# Nanobody substitutions against a DUF2383 domain-containing protein from Gammaproteobacteria

Target sequence: MKTRQAADNPMRFEQVKEVLEHVIDYHRELAAEYRKLAKQAHDGRVRMLLIYLADHEDRMRTGLERYQSGDHRSVLNTWMQNAPDLGHPKILEELKGCLCCTSVEEVLELAEKIHDTLTDMYRTLASHAAIADERLLFESLADRQLAENRRLSRDAARLDMY

Starting nanobody (VHH), numbered sequentially along the chain: QVQLVETGGGLVQAGGSLRLSCVASGGTFSIISMGWFRQAPGKERDFVAGIIWSDGDTYYQDSVKGRFTISRDNAKNTVYLQMNSLKPEDTAVYYCKAMARDTGPSDDVSFVWGRGTLVTVSS

Here is the predicted structure of the unmutated complex.
Amino acid sequence: MKTRQAADNPMRFEQVKEVLEHVIDYHRELAAEYRKLAKQAHDGRVRMLLIYLADHEDRMRTGLERYQSGDHRSVLNTWMQNAPDLGHPKILEELKGCLCCTSVEEVLELAEKIHDTLTDMYRTLASHAAIADERLLFESLADRQLAENRRLSRDAARLDMY
Amino acid sequence: QVQLVETGGGLVQAGGSLRLSCVASGGTFSIISMGWFRQAPGKERDFVAGIIWSDGDTYYQDSVKGRFTISRDNAKNTVYLQMNSLKPEDTAVYYCKAMARDTGPSDDVSFVWGRGTLVTVSS
């Protein structure tokens, strides 16, 4: 259990919209980093997988942005008690220093880890939800991430045809 | 279903030029990337050039850098390959390939090949 938050403030409350803004930023950063790695890739299959992953992250981000601009203010303005730490700089640093850019398997392992981390984060947020609509939102986001993991596994097999 | 149609192949003298076109059509889709591959007689299909649709970045096999240029027309879902300073070694069937995402409910990615267009470079 982490207790260092007491030095910043006794308790952190964030609205659901602020949590989603953090997740939007993660997707934006992942897409940018995947595209940067694709420009440096020597293997065409690795390049294509990284382009695929960047497109996936952009689509996830766009879906969240669309949700925020829709008629969801009651959920978006809901205050969350005990909001979890949403920073995942370790995973982004693994991507930035990625030695796995040399093989499709290594890129897939990192992408799966990233997707599993996001899925687990959404499930944690759902378990701490104050209201049903908030729980349903985060449960649906977790289900979406799980479905995308399955889709990635299927699509990666077709990428080997390069 | 997304389909790719290549045009522009033919016979050309060494040192000459050709421009290939590939049009993506059929259904509702968004292009993620498109590219050109070639298969010379007795050889496996080989990467030539590609373009990432979102930002227009291009990639080339070393043997064609400086001679071939890939470009696109977003409005027409079309990719071009301008081939200059052609050599007999460039003789091959040229194939267009696309990675496209279905914009329908499935959101599936398709990897599609064209039928190919023959380029023959004579001495």

All structures and binding effects described here were predicted by computation, not measured.

## Mutant 1: D107→L + D108→M

With D107→L + D108→M in the binder's CDR3, predicted affinity was far higher than for the starting design. D107 had formed salt bridges with target R59 and R151, whereas D108 only grazed R151. L107 instead packed against R151 and made a backbone hydrogen bond to R154, and M108 lay against target R154 and R158. Binder S106 also gained a backbone hydrogen bond to R154, and V109 gained packing on target D155.

Arginine offers a long, partly nonpolar side chain as well as a charge, and packing along it may have outweighed the lost salt bridges. Both substitutions were carried forward.

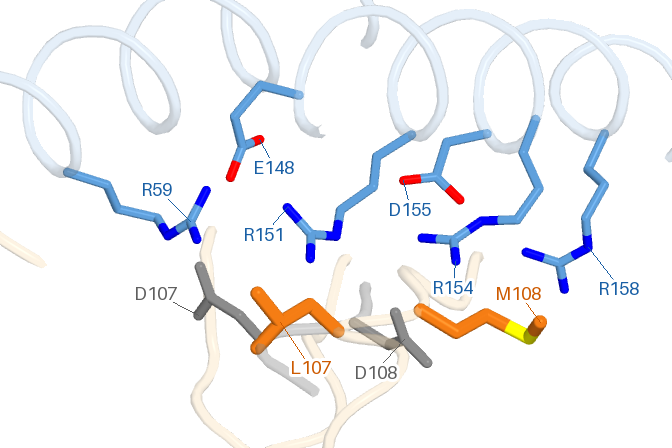
D107→L + D108→M near target R59, R151, R154 and R158, with old side chains gray, new ones orange and target residues blue. Each close-up shows one of several predicted models, with close polar atoms joined by dashes; the text counts only contacts that most of the models share.

## Mutant 2: I32→Y + I52→W + F111→W

The modelled interface deteriorated sharply with I32→Y + I52→W + F111→W relative to the best design so far, and no reliable pose emerged. I32 in CDR1 had packed on target D55, I52 in CDR2 had brushed target R35, and F111 in CDR3 had rested on target M48, L159 and Y162. All the replacements were larger, so crowding was a possible cause.

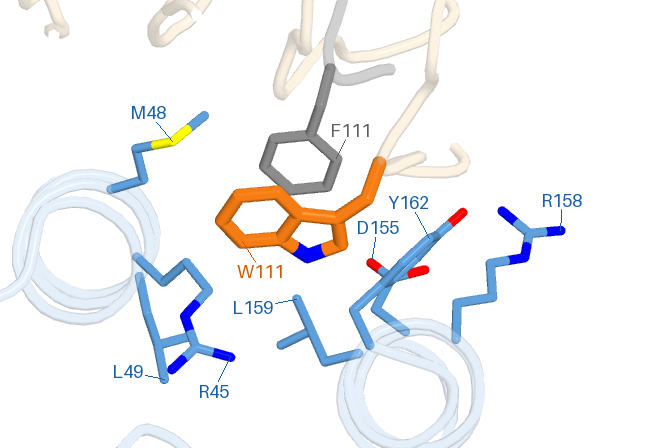
F111→W beside target M48, L159 and Y162.

## Mutant 3: M108→D + V109→T

M108→D + V109→T gave much lower predicted affinity, and the binder could not be placed with confidence. The aspartate undid the methionine's packing on target R154 and R158. Threonine put a hydroxyl where V109 had packed on target Y52 and D155 while hydrogen-bonding to R158 through the backbone. This stretch of CDR3 may need nonpolar side chains.

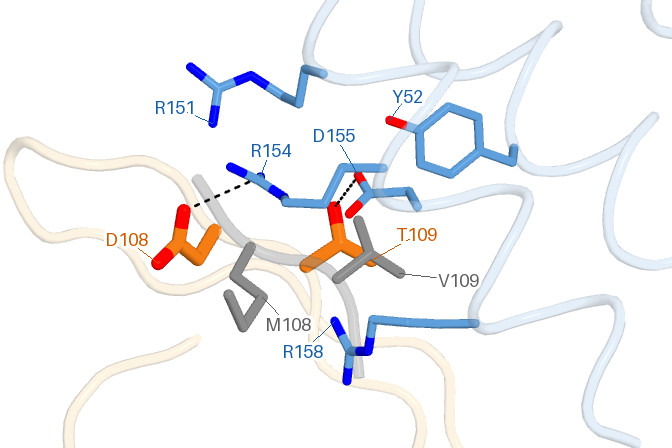
M108→D + V109→T near target Y52, D155, R154 and R158.

## Mutant 4: T103→D + V109→T

Pairing T103→D with V109→T in CDR3 also made the modelled interface far worse and left the pose uncertain. Binder T103 had no persistent target contact to lose. Suspicion therefore fell on the threonine at 109, shared with mutant 3, although that substitution was not tested alone.

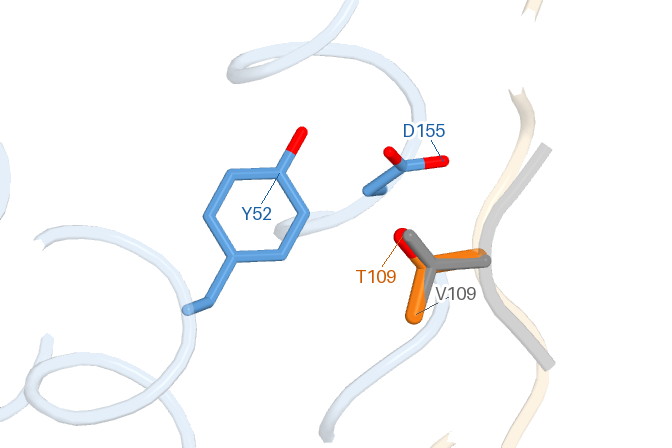
V109→T beside target Y52 and D155, with the mutant overlaid on the earlier pose.

## Mutant 5: R101→L + V109→L

Predicted affinity fell steeply with R101→L + V109→L, and no dependable pose was found. R101 in CDR3 had formed a salt bridge with target D55 and packed on target R59, despite their like charges. Leucine removed that repulsion but also the salt bridge. At 109 it preserved nonpolar character, yet its different shape may have fitted poorly against target Y52 and D155.

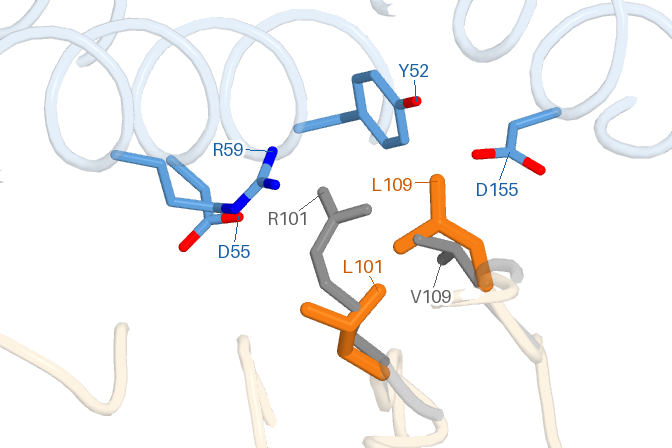
R101→L + V109→L near target Y52, D55, R59 and D155, superimposed on the earlier pose.

## Mutant 6: I32→L + D57→T + P105→T

Under I32→L + D57→T + P105→T, the modelled interface deteriorated greatly and the binding mode was unresolved. Neutral threonine could not keep the salt bridge between CDR2 residue D57 and target K39. Leucine reshaped the side chain that had met target D55, and replacing P105, which only skimmed target R151, may have loosened CDR3.

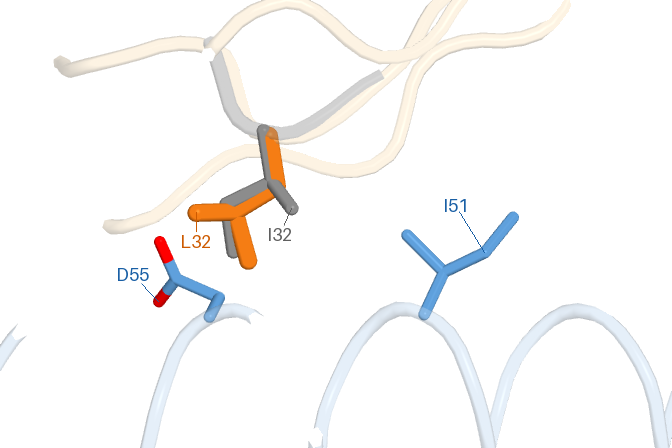
I32→L beside target I51 and D55, overlaid on the earlier pose.

## Mutant 7: L107→I + S110→Y

The CDR3 substitutions L107→I + S110→Y lowered predicted affinity. The binder adopted a different pose, in which I107 and Y110 made only glancing contact with target D116 and E109, respectively. Previously, L107 had engaged target R151 and R154, and S110 had grazed R158. Branching nearer the backbone at 107 or added bulk at 110 may have disfavored the original placement.

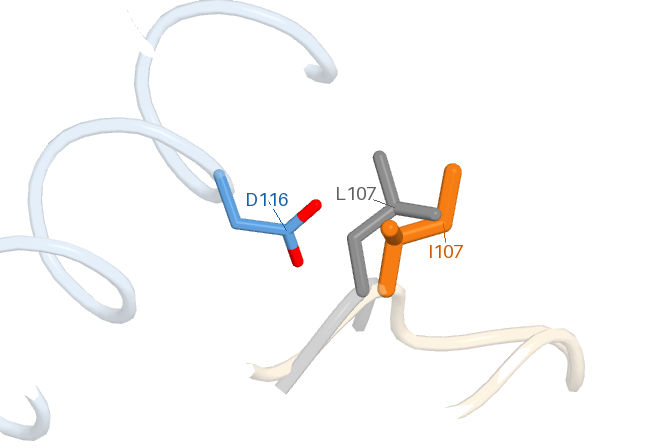
L107→I near target D116, with the earlier binder laid onto the new pose.

## Mutant 8: I32→P + S33→R + D57→R

Far lower predicted affinity followed I32→P + S33→R + D57→R, with no trustworthy pose. Proline restricted the CDR1 backbone where I32 had met target D55. Arginine at 33 replaced a serine that lightly touched the nonpolar target I51, and arginine at 57 reversed the charge that had paired with target K39. Any of these could have been responsible.

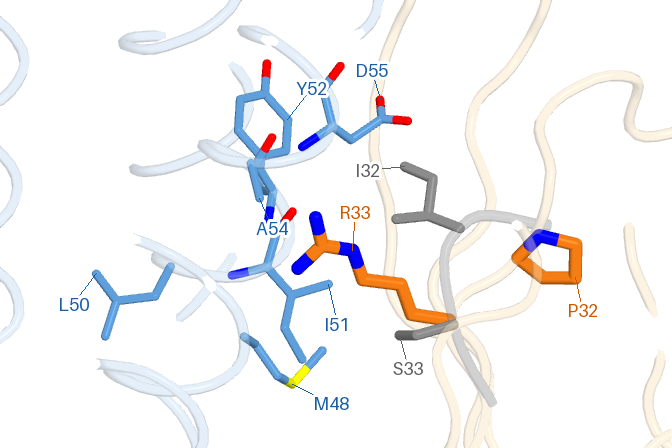
I32→P + S33→R near target M48, I51 and D55, superimposed on the earlier pose.

## Mutant 9: L107→Y + V109→W

L107→Y + V109→W caused a large deterioration of the modelled interface, and docking became uncertain. Binder L107 had lain against target R151, and V109 against target Y52 and D155. Aromatic rings can stack on arginine or tyrosine, but there may have been too little room for them here.

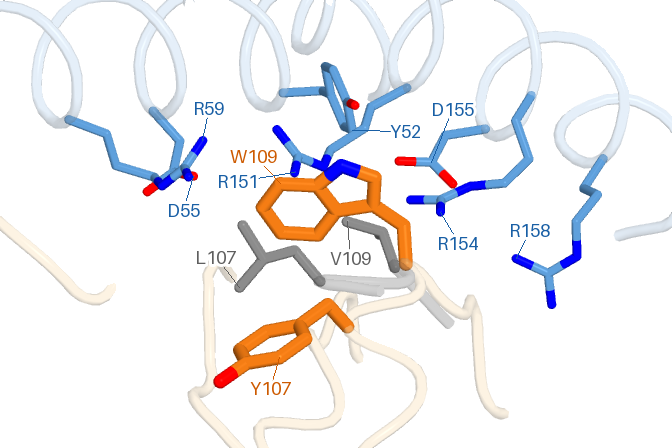
L107→Y + V109→W near target Y52, R151, R154 and D155, overlaid on the earlier pose.

## Mutant 10: T103→L + L107→G + M108→S

For T103→L + L107→G + M108→S, predicted affinity was much lower and no pose was well supported. Binder T103 had made no lasting contact, but glycine and serine stripped away the side chains that had packed on target R151, R154 and R158. That loss, perhaps with greater loop flexibility, was the likelier explanation.

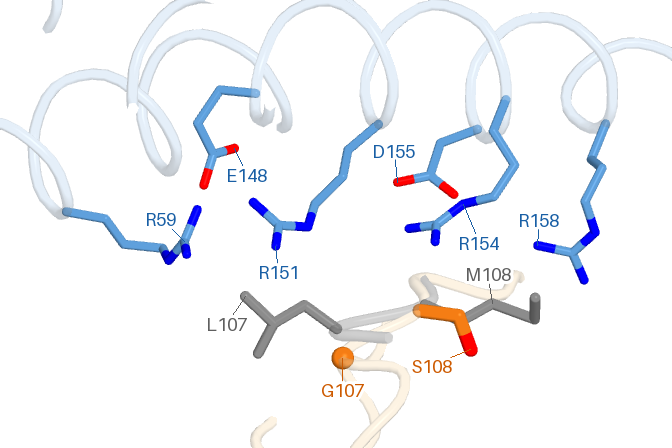
L107→G + M108→S near target R151, R154 and R158, superimposed on the earlier pose.

## Mutant 11: I32→V + D55→T

The binder substitutions I32→V + D55→T left the modelled interface much poorer, without a settled pose. Valine shortened the side chain that had packed on the target's D55. The binder's own D55, in CDR2, had only brushed target R35, though threonine did remove a charge complementary to it. These modest contacts did not readily explain so large an effect.

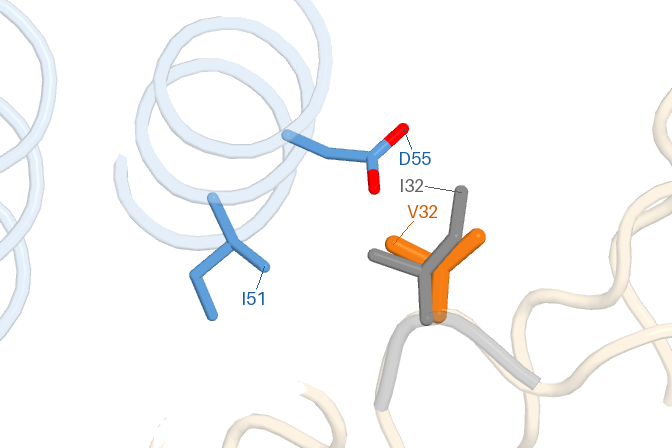
I32→V beside target I51 and D55, overlaid on the earlier pose.

## Mutant 12: D57→W + S106→W + V109→Y

Introducing D57→W + S106→W + V109→Y reduced predicted affinity drastically and gave no credible placement. Tryptophan at 57 could not form the salt bridge to target K39. The other rings replaced small CDR3 residues that had made backbone hydrogen bonds to target R154 and R158, and their bulk may have held the loop away from that helix.

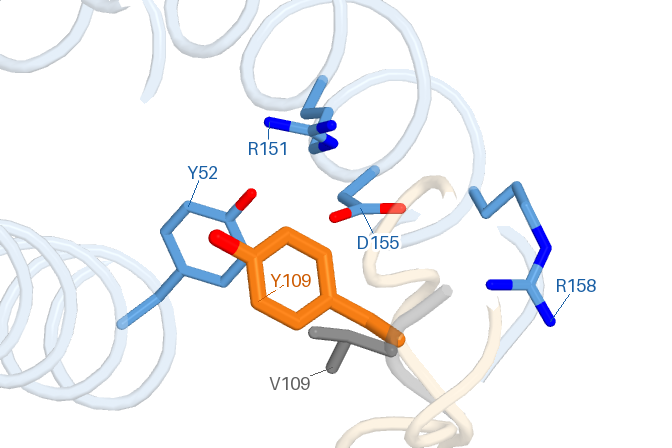
V109→Y near target Y52, D155 and R158, superimposed on the earlier pose.

## Mutant 13: D57→E + L107→G + M108→S

With D57→E + L107→G + M108→S, the modelled interface again deteriorated severely and the pose was indeterminate. Glutamate retained the charge that had paired with target K39, on a longer side chain. The CDR3 substitutions repeated those of mutant 10, strengthening the inference that packing on target R151, R154 and R158 mattered.

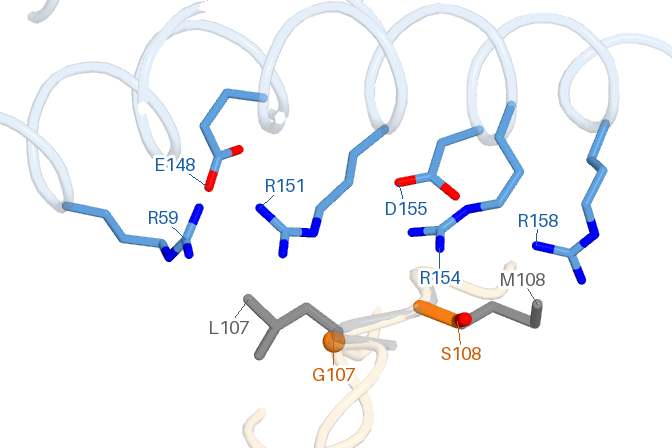
L107→G + M108→S near target R151, R154 and R158, overlaid on the earlier pose.

## Mutant 14: S33→F + T103→L

Predicted affinity rose greatly with S33→F + T103→L. Where S33 in CDR1 had merely grazed target I51, F33 packed on both M48 and I51. Position 103 still had no stable target contact. Binder T58 gained a backbone hydrogen bond to target K39, V109 switched its backbone hydrogen bond from target R158 to D155, and F111 lost contact with target Y162.

Covering the nonpolar patch with phenylalanine was the most plausible source of the gain, although L103 may have acted indirectly. Both substitutions entered the best design so far.

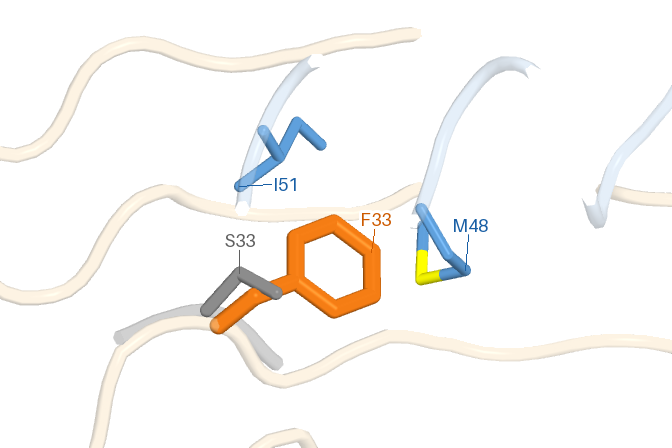
S33→F beside target M48 and I51.

## Mutant 15: I52→V + Y59→D + V112→I

The modelled interface improved with I52→V + Y59→D + V112→I. Y59 in CDR2 had packed on target A38 and K39, whereas D59 kept the K39 contact and formed a salt bridge with target R47. The shorter V52 loosened the binder's packing on target I51, and CDR3 position 112 made no consistent contact before or after. Framework F37 gained packing on target G44, and the T58 hydrogen bond disappeared.

An acid suited this basic patch and may have accounted for the improvement, but it was not tested separately. All three substitutions were retained.

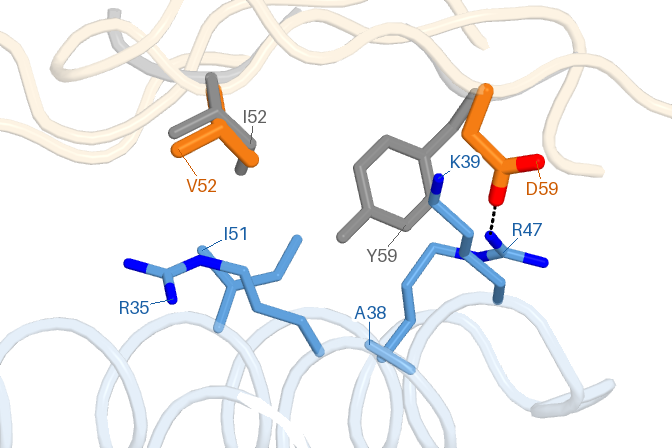
I52→V + Y59→D near target A38, K39, R47 and I51.

## Mutant 16: M99→L + F111→M

M99→L + F111→M in CDR3 yielded far lower predicted affinity than the best design so far. M99 had spanned target M48, I51 and Y52, but L99 reached only Y52. M111 preserved the contacts with target M48 and L159 and added Y162. Elsewhere, framework F37 and W113 lost their packing on target G44 and Y162, respectively, and V109 lost its backbone hydrogen bond to target D155. The shorter, branched leucine probably covered the nonpolar patch less well, though losing the ring at 111 may also have contributed.

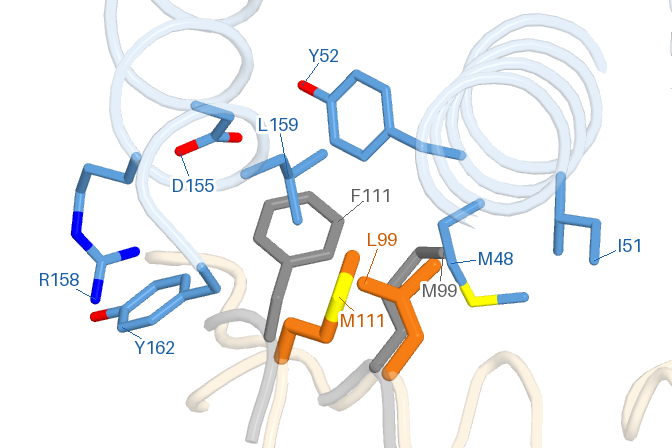
M99→L + F111→M near target M48, I51, Y52, L159 and Y162.

## Final design and target preferences

The best design overall was mutant 15, carrying S33→F + I52→V + Y59→D + T103→L + D107→L + D108→M + V112→I. Its pose was confidently modelled, and its predicted affinity was far higher than at the start.

Final sequence: QVQLVETGGGLVQAGGSLRLSCVASGGTFSIIFMGWFRQAPGKERDFVAGIVWSDGDTDYQDSVKGRFTISRDNAKNTVYLQMNSLKPEDTAVYYCKAMARDLGPSLMVSFIWGRGTLVTVSS

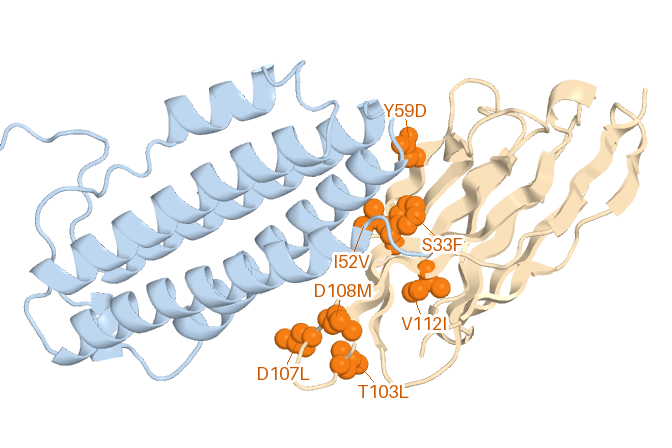
The final complex, with the target pale blue, the binder pale orange and side chains differing from the start as orange spheres.

The predictions favored nonpolar coverage of target M48, I51, Y52 and L159, supplied by binder F33, M99, V109 and F111, with framework W113 on target Y162. Around this core they favored complementary charges: binder D57 and D59 for target K39 and R47, and binder R101 for target D55, with I32 packed alongside. Near target R151, R154 and R158, leucine and methionine at binder 107 and 108 were preferred to aspartates, and the loop made backbone hydrogen bonds to target R154 and D155.

Because substitutions always came in groups, preferences at single positions remained inferences. The predictions disfavored combinations that replaced I32, D57, R101 or V109, trimmed positions 107 and 108, put large aromatics at 106, 107 or 109, or exchanged M99 and F111 for leucine and methionine.